Mutating a minibinder against orotidine 5'-phosphate decarboxylase

The target is orotidine 5'-phosphate decarboxylase from Campylobacterales, possibly a single domain of it.

Target sequence: MDLKLYDIPYTMANAALECAKLEIDMLTVHLSSGKSTLEILMRRLNALKKRPLIMGVSALTSFSEEEFLMVYNAPLKTQAIKLSAMGKESGIDGVVCSVFESLAIKEALGQGFLTLTPGIRLNKSDKEDQERVANAKEAKQNLSDFIVVGRPIYQAKEPREVVLELLKDC

Starting binder: SAIRADFVVDANGDLGAVLREEDPGARIALYIPVRPRSLEEARRRYQIILDIREDLVPDPAVVARYARLGEPFERRFAQ

Every structure here is predicted, and every verdict on binding is computed from those structures rather than measured.

1. Problem: Binder Arg20 and Ile49 only graze target Phe146 and Tyr154, respectively. Is R20I/I49L a predicted gain, loss or wash? Solution: A loss. Leu49 settles against Tyr154, while Ile20 has no stable partner. These contacts don't explain the drop, and the starting binder remains the working design.

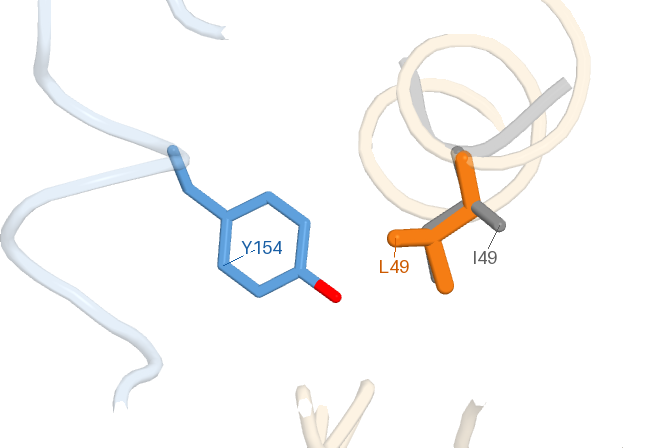
I49L beside target Tyr154, with the old side chain gray, the new one orange and the target blue. Here and below, any dashes link polar atoms that lie close in one sampled model; some don't hold up in repeat predictions, and the text doesn't count them.

2. Problem: Binder Phe7 pairs backbones with target Asp25, Val34 brushes target Tyr154, and Ile48 rests on Tyr154 and Pro159. Is the F7L/V34T/I48A mutant predicted to hold on more tightly? Solution: Seemingly not; its grip loosens. Leu7 adds backbone hydrogen bonds, but Thr34 and Ala48 lose touch with the target. Shortening the hydrophobic side chain at 48 is a plausible cause.

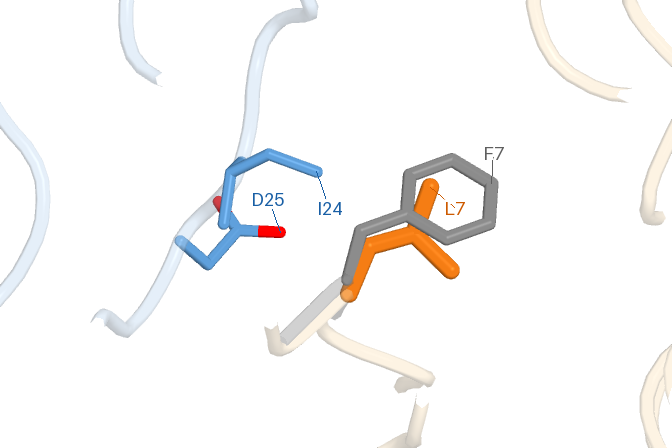
F7L near target Ile24 and Asp25.

3. Problem: Binder Asp10 skims target Leu27 and Thr28. Pro33 sits against target Val148 and Gly150, and its backbone hydrogen-bonds to Tyr154. Would D10M/P33F impair predicted recognition? Solution: Yes, severely. No reliable binding arrangement emerges. Phenylalanine may be too bulky so near the target's backbone, though D10M could contribute.

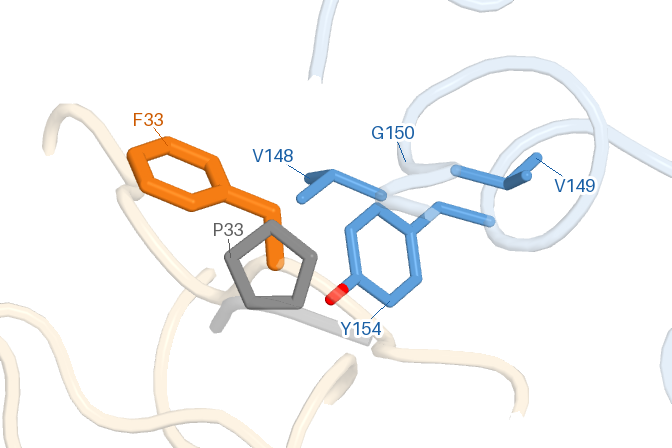
P33F with target Val148, Val149, Gly150 and Tyr154.

4. Problem: Binder Phe7 pairs with target Asp25, and Leu69 grazes target Leu22 and Ile24. Ala29 pairs backbones with target Asp145 and Ile147 while touching Phe146. Going by predicted binding, do we keep or toss F7H/A29F/L69M? Solution: Toss; it is far worse, with no dependable placement on the target. A ring at 29 might crowd the paired strands, but the mutations can't be separated.

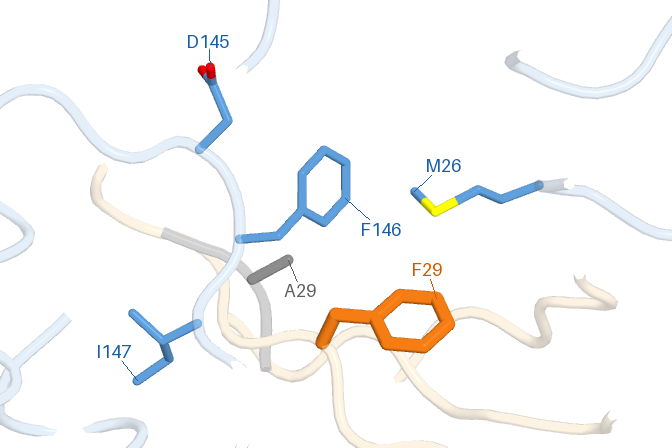
A29F laid onto the earlier design's pose, with target Met26, Asp145, Phe146 and Ile147.

5. Problem: Binder Glu21 leans on target Leu167. Should E21L be considered a downgrade from the working design? Solution: No, a predicted upgrade, and it becomes the working design. Leu21 touches the same residue, probably offering that greasy side chain a better partner than a charged glutamate does.

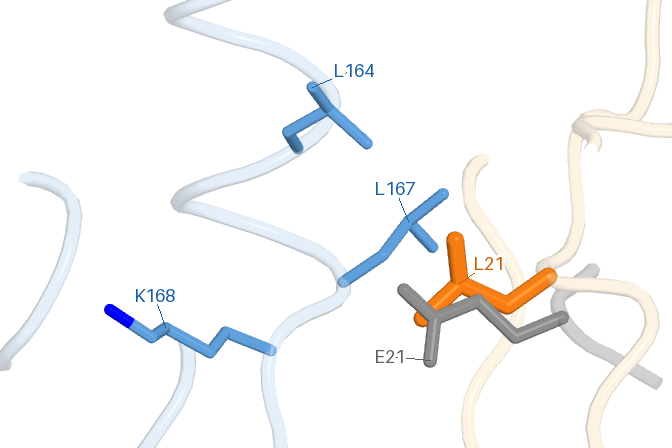
E21L near target Leu164, Leu167 and Lys168.

6. Problem: Binder Pro33 nestles against target Val148 and Gly150. Is P33V a gain, loss or wash in predicted binding? Solution: A large loss, with no convincing docked structure. This mutation acts alone, so position 33 is clearly sensitive. Valine branches right beside the backbone and, like phenylalanine, may not fit.

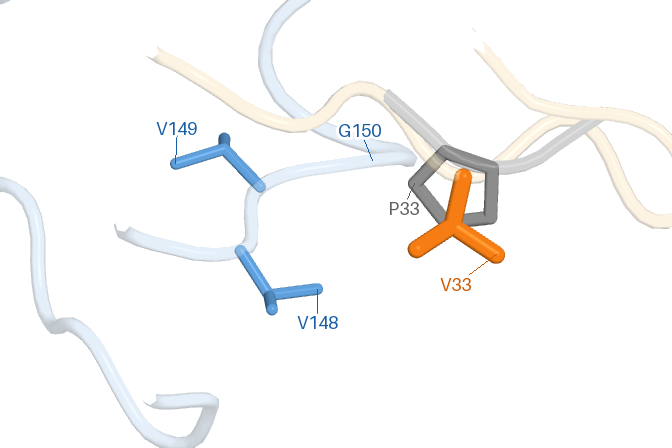
P33V with target Val148, Val149 and Gly150.

7. Problem: Binder Arg20 brushes target Phe146 and Leu167, while Ile28 lies against target Ile147. Is R20T/I28N expected to grip more tightly? Solution: Seemingly not; its grip loosens greatly. Thr20 only skims Leu167, Asn28 trades Ile147 for target Cys170, and binder Tyr31 loses target Met26. A polar amide likely suits this hydrophobic spot poorly, although R20T may share the blame.

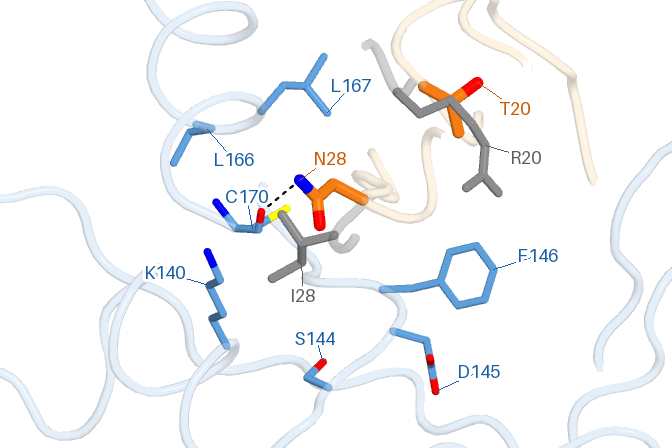
I28N/R20T near target Lys140, Phe146, Leu167 and Cys170.

8. Problem: Binder Phe7 pairs with target Asp25, Ile28 touches target Ile147, and Val34 grazes target Tyr154. The claim is that F7L/I28M/V34T would impair recognition. True? Solution: Not true; predicted recognition improves, and all three mutations carry forward. Met28 reaches target Ala136, Ala139, Lys140, Ser144, Asp145, Ile147 and Cys170, its long, flexible side chain apparently filling a pocket. Leu7 adds a backbone bond to target Met26, while Thr34 remains peripheral. F7L/V34T also appeared in losing mutant 2, which hints at Met28 without isolating it.

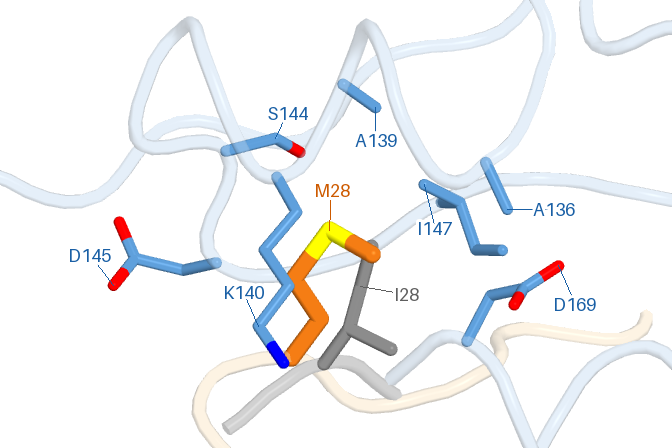
I28M among target Ala136, Ala139, Lys140 and Ile147.

9. Problem: Binder Val9 packs against target Cys19, Ile24 and Leu27 and pairs backbones with Met26 and Thr28. Binder Arg27 makes a backbone bond to target Cys170, and Met28 occupies the pocket by Ile147. Keep or toss V9W/R27W/M28T? Solution: Toss; predicted binding worsens. Trp27 finds target Gln111, Lys140 and Leu143, but Thr28 no longer reaches Ala136 or Ala139. Trp9 loses Cys19 and Leu27, and its pairing slips to target Asp25 and Met26. The disturbed strand and emptier pocket probably outweigh the additions.

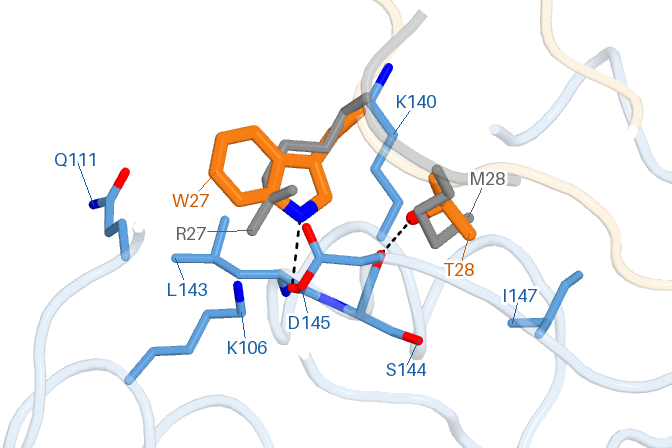
M28T/R27W near target Gln111, Lys140, Leu143, Ser144 and Ile147.

10. Problem: Binder Asp6 sits close to the like-charged target Asp25, and Pro33 contacts target Val148, Gly150 and Tyr154. Is D6R/P33A a predicted downgrade? Solution: No, an upgrade, and the new working design. Arg6 replaces repulsion with a salt bridge to Asp25. Ala33 keeps the Tyr154 hydrogen bond and pairs with the backbone of target Val149. Alanine has the backbone NH that proline lacks, and presumably fits where valine and phenylalanine don't. Either mutation could drive the gain.

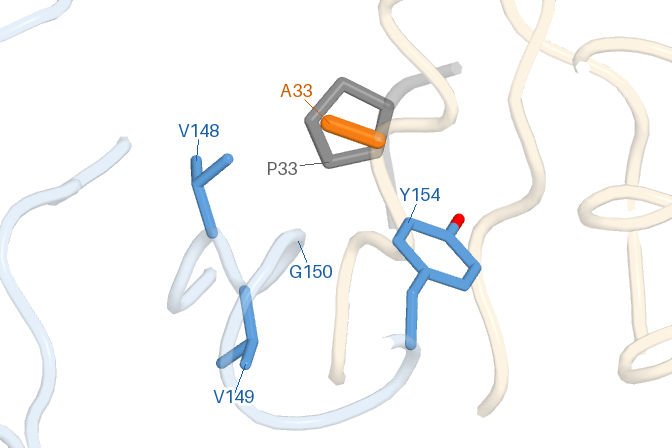
P33A with target Val148, Val149, Gly150 and Tyr154.

11. Problem: Binder Leu7 touches target Ile24 and pairs with Asp25, while binder Glu22 has no regular partner. Leu30 lies among target Ile147, Val149, Val163, Leu166 and Leu167. Is L7F/E22D/L30I a gain, loss or wash? Solution: A predicted loss. Ile30 keeps those neighbors and Asp22 stays unengaged, but Phe7 gives up Ile24. Binder Leu19, Ile32 and Ile48 also lose target Leu167, Val163 and Ile153, respectively, suggesting looser packing nearby.

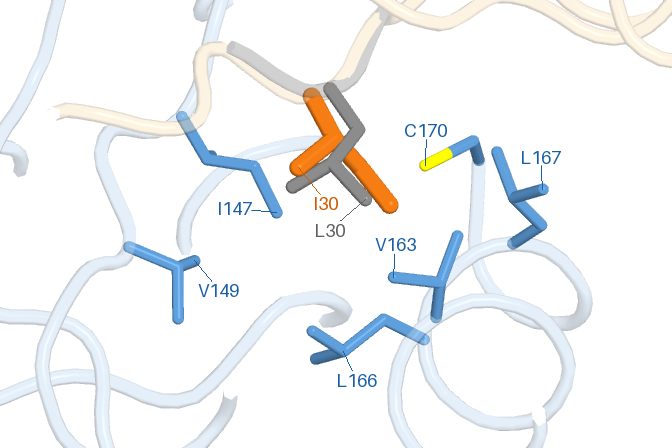
L30I among target Ile147, Val149, Val163, Leu166 and Leu167.

12. Problem: Binder Ile48 presses on target Ile153, Tyr154 and Pro159. Does the I48T mutant hold on more tightly in the prediction? Solution: Seemingly not; it is far weaker. Thr48 makes no lasting contact, the binder shifts, and its Phe73 leaves target Ala15 and Cys19. Together with I48A, this suggests an anchor that needs hydrophobic bulk.

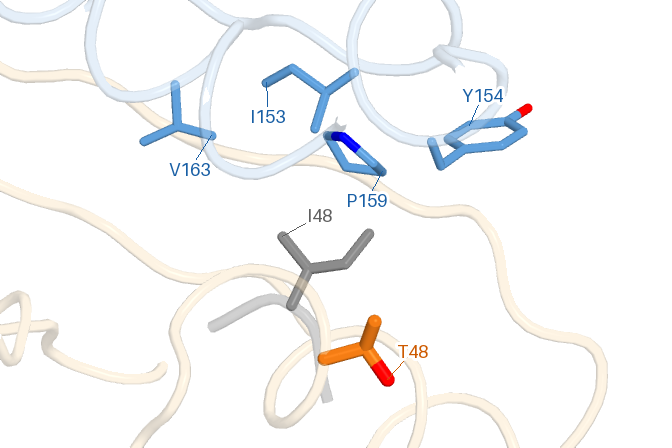
I48T with target Ile153, Tyr154, Pro159 and Val163.

13. Problem: Binder Leu30 fills the hydrophobic patch that includes target Val149 and Val163. Would L30I alone impair recognition? Solution: Yes, according to the prediction. Ile30 loses Val163, and binder Leu19, Ile32 and Ile48 shed the same contacts as in mutant 11. Moving the branch toward the backbone seems to unsettle the surrounding packing.

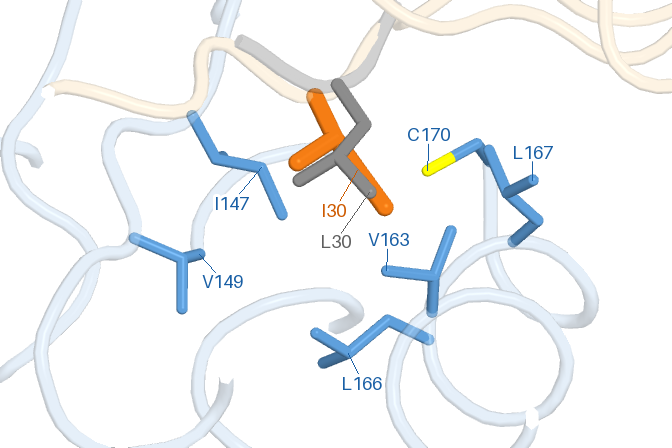
L30I with target Ile147, Val149, Val163 and Leu167.

14. Problem: Binder Leu7 touches target Ile24, Leu30 sits in the patch around target Val149, and Val62 rests on target Leu22. Keep or toss L7F/L30I/V62T? Solution: Toss; computed binding worsens. Phe7 loses Ile24, Ile30 loses target Val149 and Val163, and the more polar Thr62 only brushes Leu22. Thinner hydrophobic contact is the likely cost.

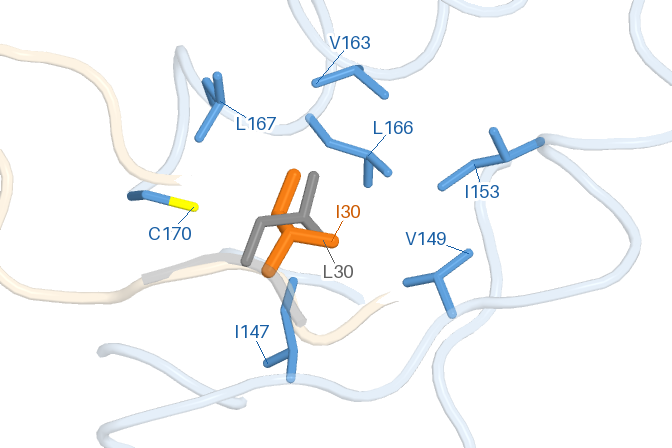
L30I near target Val149, Ile153, Val163 and Leu166.

15. Problem: Binder Ala26 grazes target Cys170, Leu30 occupies the patch around target Val163, and Arg53 makes no consistent contact. Is A26S/L30I/R53L a downgrade from the working design? Solution: No, a predicted upgrade, and all three mutations stay. Ser26 hydrogen-bonds to the backbone of Cys170, Ile30 swaps Val163 for Cys170, and Leu53 remains off the interface. Binder Leu7 regains its bond to target Met26, though Arg6 loses its salt bridge. Since L30I alone hurts, its companions apparently compensate, with Ser26 the more visible candidate.

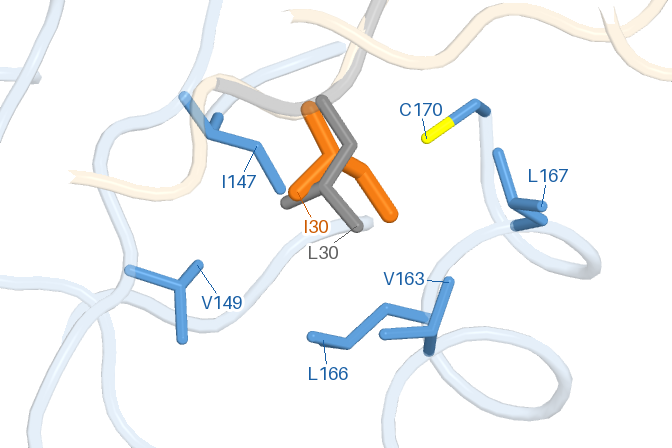
L30I with target Ile147, Val149, Leu166, Leu167 and Cys170.

Mutant 15 is the best design overall, with a confidently modelled interface and far better predicted binding than the start. It carries D6R/F7L/E21L/A26S/I28M/L30I/P33A/V34T/R53L.

Final binder: SAIRARLVVDANGDLGAVLRLEDPGSRMAIYIATRPRSLEEARRRYQIILDILEDLVPDPAVVARYARLGEPFERRFAQ

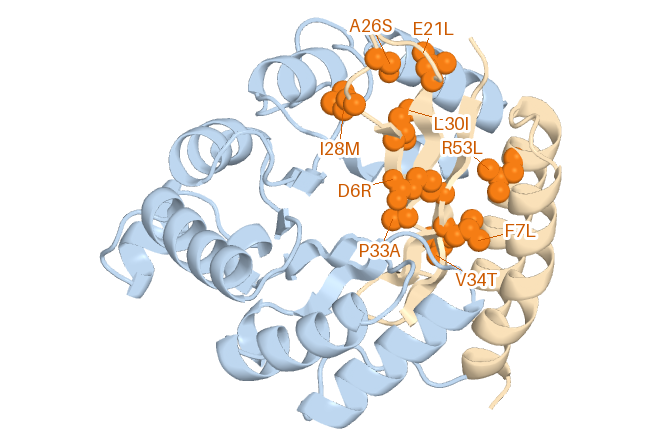
The final complex, with the target pale blue, the binder pale orange and side chains that differ from the start as orange spheres.

For this target, the predictions favor backbone pairing in two places: binder residues 7–11 along target Asp25–Thr28, and binder 29–33 along target Asp145–Val149. Compact side chains suit these stretches, namely valine at 9 and alanine at 29 and 33. Avoid valine at 33, and be wary of aromatic rings at all three.

Around the strands, the predictions favor hydrophobic packing: leucine at 21 against target Leu167, methionine at 28 between target Ala136 and Ile147, and isoleucine at 48 on target Tyr154 and Pro159. Avoid short or polar residues at 28 and 48. At 30, leucine beats isoleucine when nothing else changes.

At the edges, the favored design places arginine at 6 beside target Asp25 and serine at 26 beside target Cys170, though neither is tested alone. It also retains salt bridges from binder Asp55 to target Arg160, and from binder Arg65 to target Glu23 and Asp25.